Substitutions in a nanobody against a DUF3168 domain-containing protein

The target, a DUF3168 domain-containing protein from Betaproteobacteria: MADPLAWEMALTRAEFLRLLPVAVGDAPFRIDGDGIVSNGGPPPWRIRLEDRPPRAFGPVGIPVLAVTLEVDADGAARDAFIARFLLGYQRAGG

The starting nanobody, numbered sequentially like the target: QVQLVESGGGLVQAGGSLRLSCTASGRTSSLFLAAWFRQAPGKEREFLATVNWNAGYTYYMDSVKGRFTISRDKGKNTVYLQMDSLKPEDTAVYYCTAIVTDEGLKMYWGQGTQVTVSS

Structure prediction before any mutation:
């Protein structure tokens, strides 16, 4: 059982979902409430999202989205998925 | 903050070899992964290989498996990419990345180093 990886992202749920297909290499997935599950692999994965209170930045709030990622793969393949996944959100953010 | 500096790129003939280096500095105590990507002209950035910083596990994409070797030296905060049997198709800007965990997952990039493989 792979350990879940959890962190916070400074983007909205809608923005996260818009970028997700590229981040997972156009692998198909389904959305089930706060959960997102790959339709197979390689590797199979699942994500859970939680909207958090925005972080204050003067008069505006910065969105905070908690992300939990599980990748059903051995350590090396899991690490590769994580690196490729994060690339998908770097291209959008900057 | 983590800063990454690549070196070792250049011009090489097909069949030749190059060794890229990437040295990390700054807040490096929570390095989790190091990886190499490349971007050829007119193409999207391509993942090549990763090494788990503490455990040393490596992973390679099929396009480079058997030709490229990723490694790291924890004492020097340096990751390497040994590239053998180079082909003109390997011509690209090569980027080092580091993923750290100390304030969530953060991905840092080097400036890139040009590798040109002539036929």
């Amino acid at each position: 059982m792979a350990d879940p990886l959890a962190w916070e992202m400074a983007l909205t749920r809608a923005e996260f979902l818009r970028l997700l297909p590229v981040a997972v290499g156009d692998a198909p997935f389904r959305i089930d409430g706060d959960g997102i599950v790959s339709n197979g692999g390689p590797p199979p994965w699942r994500i859970r999202l939680e909207d958090r209170p925005p972080r204050a930045f003067g008069p505006v709030g910065i969105p905070v989205l908690a992300v939990t990622l599980e990748v059903d793969a051995d350590g090396a393949a899991r690490d590769a998925f994580i690196a490729r996944f994060l690339l998908g959100y770097q291209r959008a953010g900057g | 903050q983590v800063q990454l500096v690549e070196s070792g790129g250049g011009l090489v003939q097909a069949g030749g070899s190059l060794r890229l280096s990437c040295t990390a500095s700054g807040r490096t105590s929570s390095l989790f992964l190091a990886a190499w990507f490349r971007q050829a002209p007119g193409k999207e950035r391509e993942f090549l290989a990763t090494v788990n910083w503490n455990a040393g596990y490596t992973y390679y994409m099929d396009s480079v498996k058997g030709r490229f070797t990723i490694s790291r030296d924890k004492g020097k905060n340096t990751v390497y990419l040994q590239m053998d049997s180079l082909k003109p198709e390997d011509t690209a800007v090569y980027y080092c990345t580091a993923i750290v965990t100390d304030e969530g997952l953060k991905m840092y990039w080097g400036q890139g180093t040009q590798v040109t493989v002539s036929s």

All structures and binding outcomes here are model predictions, and experiments might show something different.

The first mutant combined Tyr57→Arg in the binder's CDR2 with Glu103→Asp in CDR3. Tyr57 had rested on the target's helical Gly75 and Ala76, while Glu103 made no lasting contact. The change was predicted to help binding greatly, and this mutant became the incumbent. Arg57 kept the packing and added a hydrogen bond to Gly75's backbone and a salt bridge to the target's Asp79, despite the like charge of the target's Arg78 nearby. Asp103 made no lasting contact either, and the binder's Leu105 lost the target's Leu5. Charge pairing is a plausible explanation, though the substitutions were not separated.

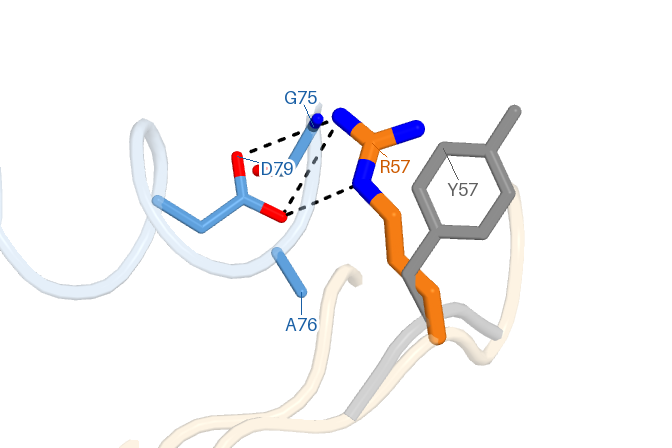
Tyr57→Arg beside the target's Gly75, Ala76 and Asp79, with the old side chain gray, the new one orange and target residues blue. Only one of the repeated predictions is pictured each time, with dashes for its possible hydrogen bonds; the text follows the consensus of the predictions, so the two can differ.

Next came Phe32→Tyr in CDR1 and Thr58→Ile in CDR2. Phe32 had packed against the target's Ile82, and Thr58 only grazed its Ala76. Predicted binding was judged about equal to the incumbent's, so neither was kept. Tyr32 added hydrogen bonds to the target's Arg78 and Asp79, and Leu105 regained the target's Leu5, but the binder's Leu33 lost Ile82. Ile58 stayed peripheral. The gains may have been offset, since exposed hydrogen bonds largely replace bonds to water.

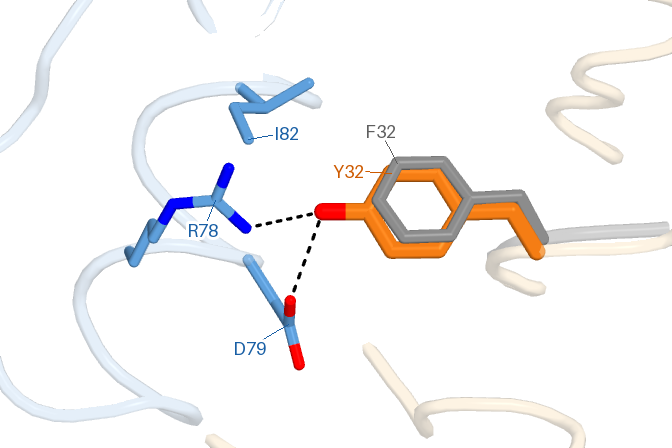
Phe32→Tyr with the target's Arg78, Asp79 and Ile82.

Phe32→Tyr, at the contact with the target's Ile82, was then paired with Leu105→Ile in CDR3, where leucine lay against the target's Trp7 and Leu86. Relative to the incumbent, the pair seemed to strongly disfavor complex formation in the model. No reliable pose emerged. Isoleucine branches closer to the backbone and might have fitted differently, but there were no contacts to confirm that.

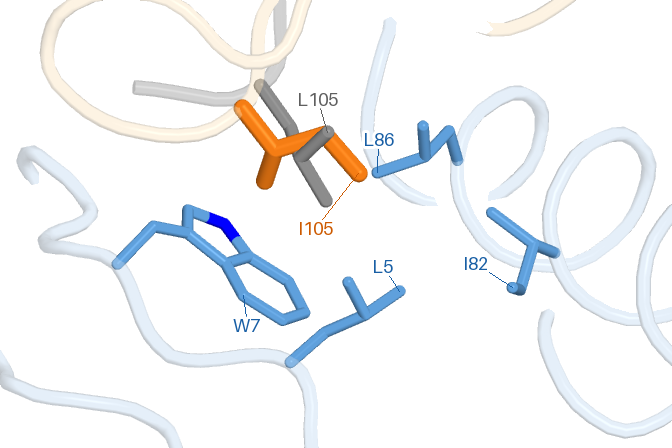
Leu105→Ile with the target's Leu5, Trp7, Ile82 and Leu86.

Another mutant joined Leu105→Ile to Thr101→Lys, also in CDR3. Thr101 had no stable contact, whereas Leu105 touched the target's Trp7 and Leu86. The pair appeared inconsequential for predicted binding, and the incumbent stayed. Ile105 kept both partners and, like Lys101, reached the target's Leu5, while the binder's Trp109 lost the target's Gln90. Isoleucine could evidently fit here, so its branching alone did not explain the previous result.

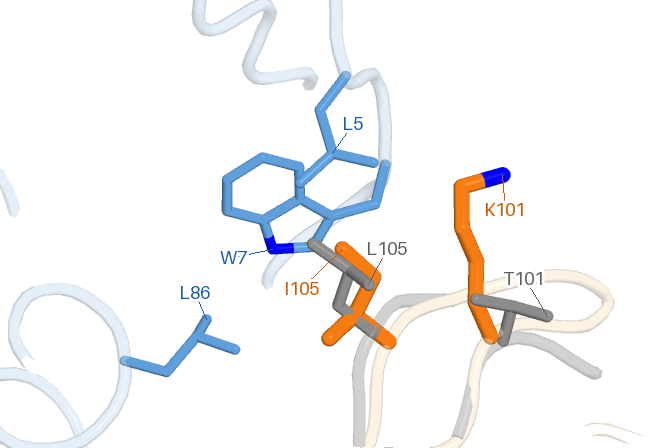
Leu105→Ile and Thr101→Lys with the target's Leu5, Trp7 and Leu86.

The binder was next altered by Leu33→Asn in CDR1 and Thr50→Tyr in CDR2. Leu33 had covered the target's Asp79 and Ile82, and Thr50 its Asp79 and Ala80. The predicted grip was greatly loosened, with no dependable placement of the binder. Asparagine offered less nonpolar surface, and tyrosine may have been too large for a position so close to the helix.

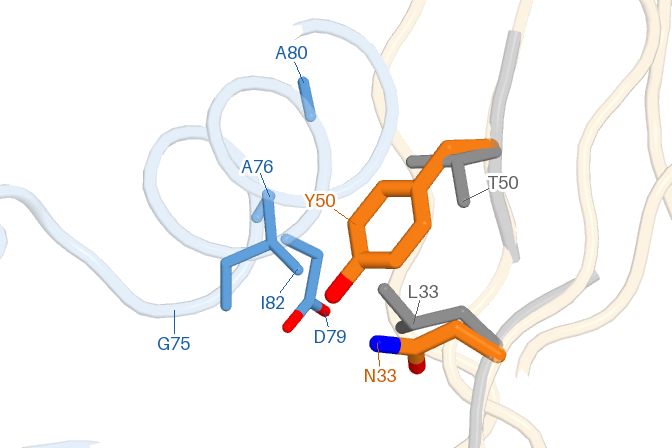
Thr50→Tyr and Leu33→Asn, overlaid on the earlier pose, near the target's Asp79, Ala80 and Ile82.

Phe32→Ala and Ile99→Pro replaced a CDR1 ring that touched the target's Ile82 and a CDR3 side chain that touched its Ala83 and Leu86. The change was computed to hurt binding severely, and the complex could not be modelled with confidence. Both substitutions trimmed hydrophobic surface facing the helix, and proline may also have distorted the base of the loop.

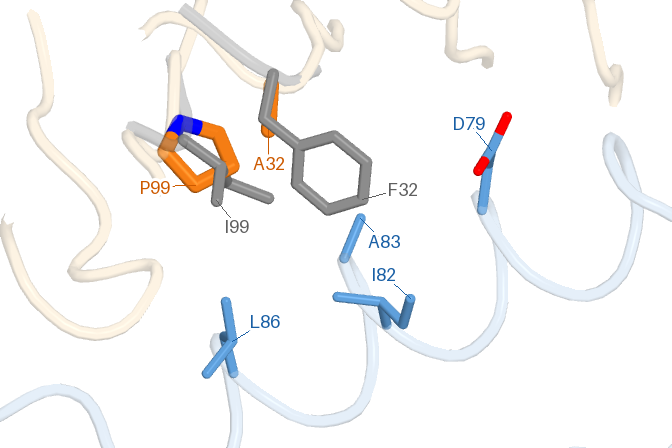
Ile99→Pro and Phe32→Ala, overlaid on the earlier pose, near the target's Ile82, Ala83 and Leu86.

Tyr59→Ile in CDR2 came with Leu105→Asp. Tyr59 had spanned the target's Ala76, Ala77 and Ala80, and Leu105 met its Trp7 and Leu86. Set against the incumbent, the mutant's predicted binding was judged far worse, and its pose was uncertain. A broad ring probably covered those small alanines better than isoleucine could, while aspartate brought a charge to a greasy patch.

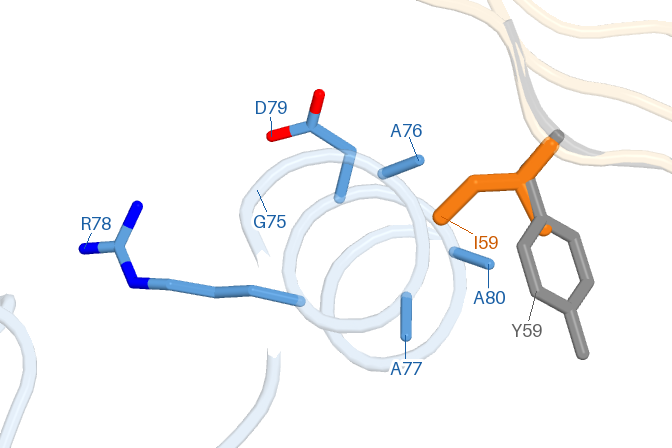
Tyr59→Ile, overlaid on the earlier pose, near the target's Ala76, Ala77 and Ala80.

Leu33→Phe and Asn52→Ser both involved the target's Asp79. Leu33 packed against it and neighboring Ile82, and Asn52 in CDR2 hydrogen-bonded to it. Compared with the incumbent, the pair was predicted to make complex formation much less favorable. No convincing arrangement was found. Serine may have been too short to keep the bond, or phenylalanine too bulky for the space.

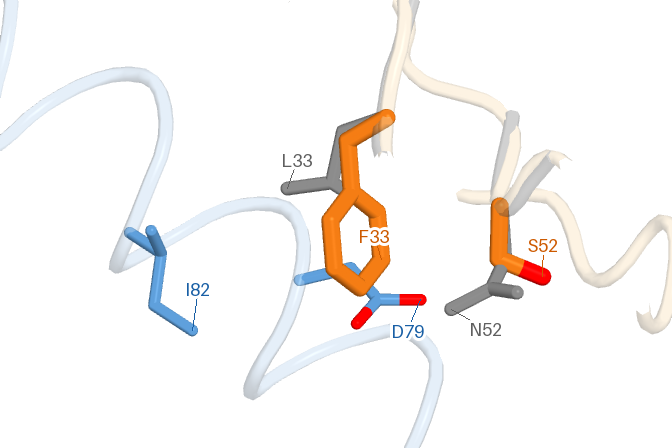
Leu33→Phe and Asn52→Ser, overlaid on the earlier pose, near the target's Asp79 and Ile82.

Leu33→Asn returned alongside Tyr59→Asn, changing the residues that covered the target's Asp79 and Ile82 and its Ala76, Ala77 and Ala80, respectively. Placed in the incumbent, they seemed highly unfavorable to modelled binding, leaving no trustworthy pose. Small polar amides were presumably poor replacements on this mostly nonpolar helix face.

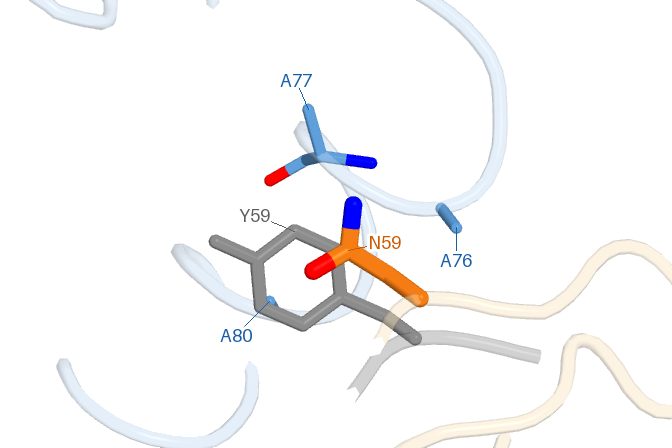
Tyr59→Asn with the target's Ala76, Ala77 and Ala80.

CDR3 was then altered by Gly104→Gln and Leu105→Tyr. Gly104 had brushed the target's Trp7, and Leu105 sat against Trp7 and Leu86. The binder's predicted hold weakened sharply, and its position was left unresolved. The loop may have needed glycine's flexibility, or lacked room for larger side chains beside the target's strand.

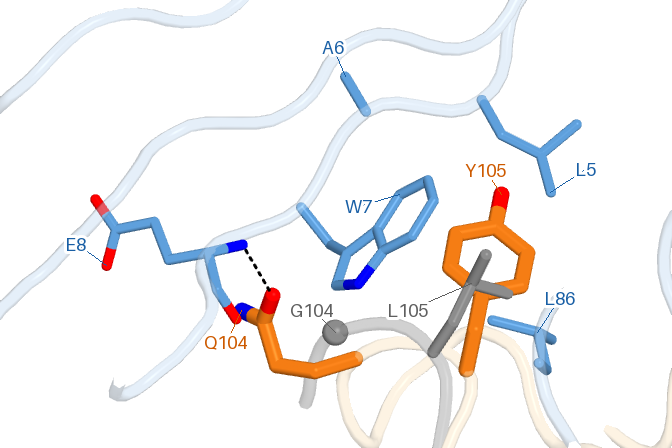
Leu105→Tyr and Gly104→Gln near the target's Trp7, Glu8 and Leu86.

Thr50→Trp was combined with Arg57→Tyr, a return to the starting residue. Thr50 had lain against the target's Asp79 and Ala80, while Arg57 bonded to its Gly75 and Asp79. The change was predicted to hurt binding badly and gave no credible complex. Tyrosine could not form the salt bridge, but it had been accommodated in the starting design, so crowding by tryptophan may have contributed.

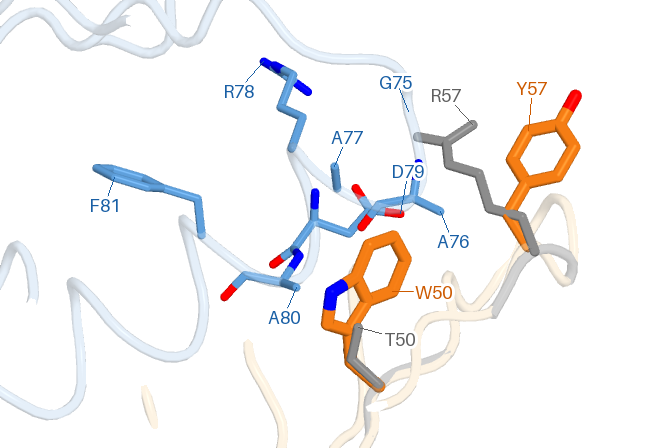
Arg57→Tyr and Thr50→Trp, overlaid on the earlier pose, near the target's Gly75, Asp79 and Ala80.

Ile99→Gly and Leu105→Glu changed CDR3 residues that shared the target's Leu86, with Ile99 also touching its Ala83 and Leu105 its Trp7. This mutant's computed binding fell far below the incumbent's, without a secure pose. Deleting one hydrophobic side chain and putting a charge on the other likely left Leu86 poorly covered.

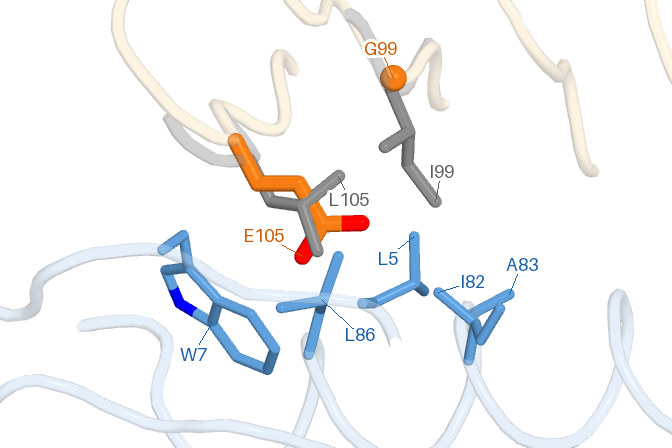
Leu105→Glu and Ile99→Gly, overlaid on the earlier pose, near the target's Trp7, Ala83 and Leu86.

Thr58→Trp came with Met107→Leu in CDR3. Thr58 had skimmed the target's Ala76, and Met107 packed against its Leu86 and Gln90. Relative to the incumbent, these seemed to disfavor the modelled complex. Trp58 remained marginal. Leu107 kept methionine's partners and added the target's Leu87, but the binder's Trp109 lost Leu87. Elsewhere, Arg57 lost the target's Ala76 and Leu105 gained its Leu5. The new side chains may have displaced useful packing nearby.

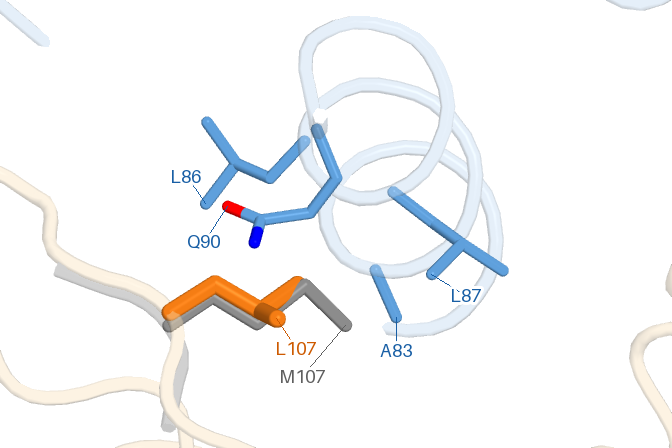
Met107→Leu with the target's Ala83, Leu86, Leu87 and Gln90.

Gly104→Ser and Leu105→Met revisited the glycine at the edge of the target's Trp7 and the leucine against its Trp7 and Leu86. In the incumbent, they were predicted to be very unfavorable to binding. Yet Met105 kept both partners, Ser104 lightly touched the target's Trp7 and Glu8, and the binder's Trp109 merely lost the target's Gln90. These contacts did not explain so large a drop.

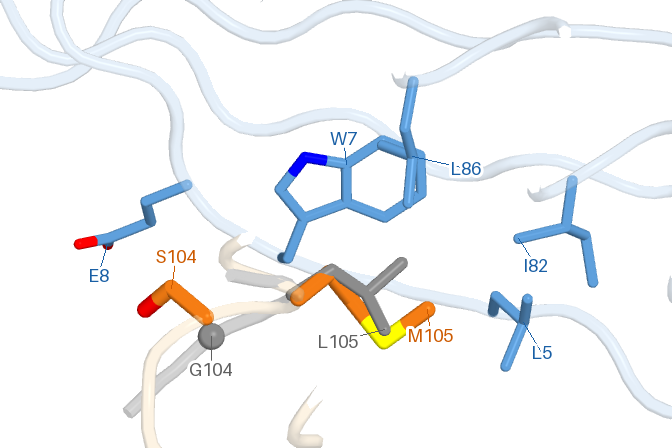
Leu105→Met and Gly104→Ser near the target's Trp7, Glu8 and Leu86.

CDR2 was altered by Thr50→Tyr and Arg57→Lys. Threonine had touched the target's Asp79 and Ala80, and arginine linked its Gly75 and Asp79. The expected grip became much looser, and no pose could be trusted. Lysine preserved the charge, though not arginine's forked hydrogen-bonding group. Every mutant with an aromatic residue at binder position 50 had now lost its pose, which suggested limited room there.

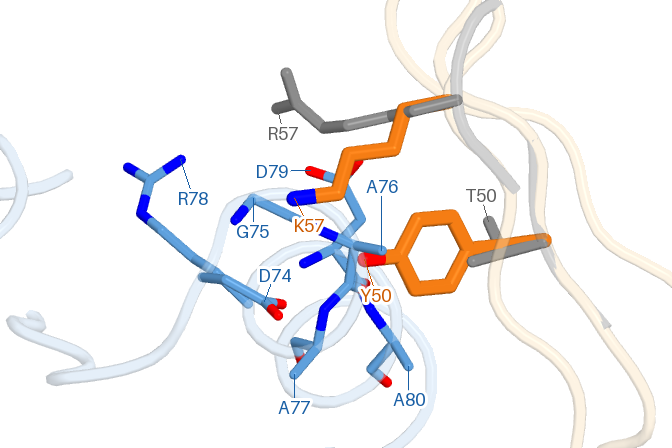
Thr50→Tyr and Arg57→Lys, overlaid on the earlier pose, near the target's Gly75, Asp79 and Ala80.

Arg57→Tyr was also tried with Met107→Pro, replacing the partner of the target's Gly75, Ala76 and Asp79 and that of its Leu86 and Gln90. The change was modelled as very harmful to binding, with no clear docking position. Beyond giving up the salt bridge, it exchanged a long, flexible side chain for a proline that may have bent CDR3.

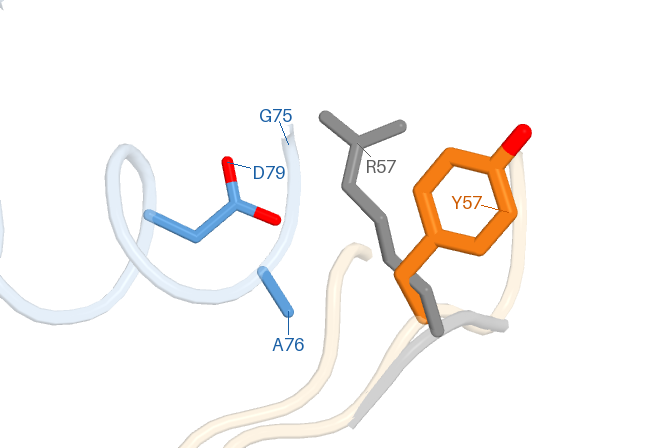
Arg57→Tyr, overlaid on the earlier pose, near the target's Gly75, Ala76 and Asp79.

Thr58→Ile and Thr101→Lys were then brought together. Thr58 had only grazed the target's Ala76, and Thr101 had no regular partner. Predicted binding was judged better than the incumbent's, and both were carried forward. Ile58 stayed at the margin, Lys101 packed against the target's Leu5, and the binder's Asp103 gained a backbone-to-backbone hydrogen bond with the target's Glu8, although Trp109 lost the target's Gln90. CDR3 may have settled more closely against the strand. Each substitution had earlier appeared in a neutral pair, so neither could take sole credit.

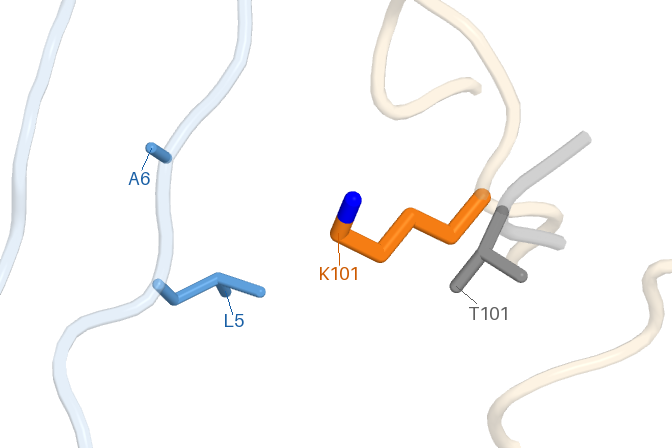
Thr101→Lys with the target's Leu5 and Ala6.

Tyr59→Ile and Met107→Gln replaced the ring over the target's Ala76, Ala77 and Ala80 and the methionine against its Leu86 and Gln90. Relative to the new incumbent, they were predicted to strongly disfavor complex formation, and the pose was unreliable. Reduced cover for the alanines and a polar amide beside Leu86 were both plausible causes.

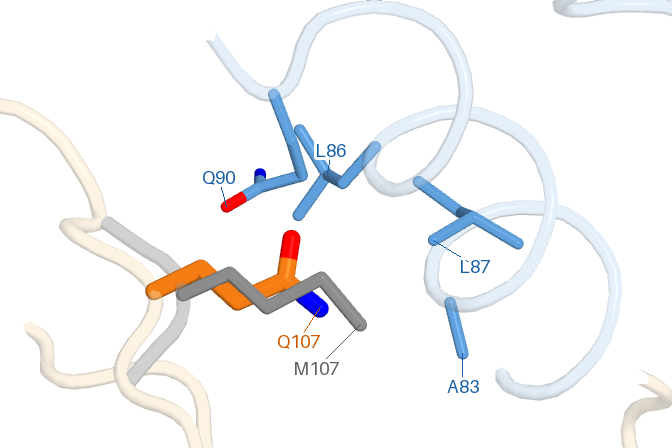
Met107→Gln, overlaid on the earlier pose, near the target's Leu86, Leu87 and Gln90.

The best design overall carried Tyr57→Arg, Thr58→Ile, Thr101→Lys and Glu103→Asp. It had a confidently modelled interface and was predicted to bind far better than the starting nanobody.

Its sequence: QVQLVESGGGLVQAGGSLRLSCTASGRTSSLFLAAWFRQAPGKEREFLATVNWNAGRIYYMDSVKGRFTISRDKGKNTVYLQMDSLKPEDTAVYYCTAIVKDDGLKMYWGQGTQVTVSS

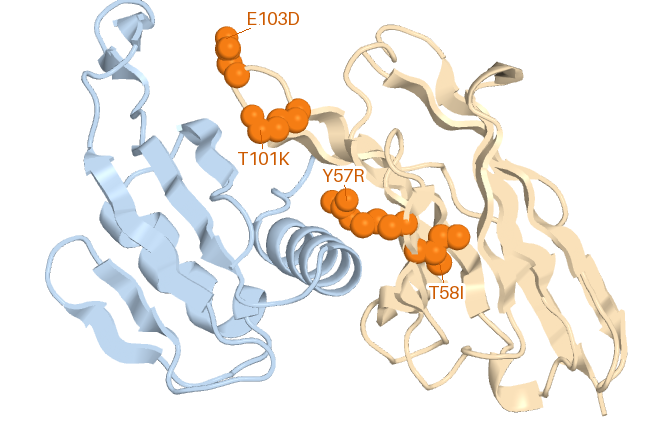
The whole final complex, with the target pale blue, the binder pale orange and side chains that differ from the start as orange spheres.

The predictions favored mostly hydrophobic cover for the target's helical face, with polar partners for its Asp79. On the binder, that meant Arg57 for the salt bridge, Asn52 for a hydrogen bond, a small Thr50, the broad ring of Tyr59 over the target's alanines, and Phe32 and Leu33 against the target's Ile82. The binder's Ile99, Leu105 and Met107 surrounded the target's Leu86, while framework residues Phe37, Arg45, Phe47 and Trp109, never varied, covered the target's Ala80, Ala83, Arg84 and Leu87. Along the target's strand, the favored design placed Lys101 on Leu5, Leu105 on Trp7 and the Asp103 backbone against Glu8.

The predictions argued against aromatic bulk at binder position 50, replacing Arg57, Tyr59 or Gly104, and shrinking the hydrophobic contacts or exchanging them for polar, charged or proline residues. Because substitutions always came in pairs, these preferences for individual positions remain inferences.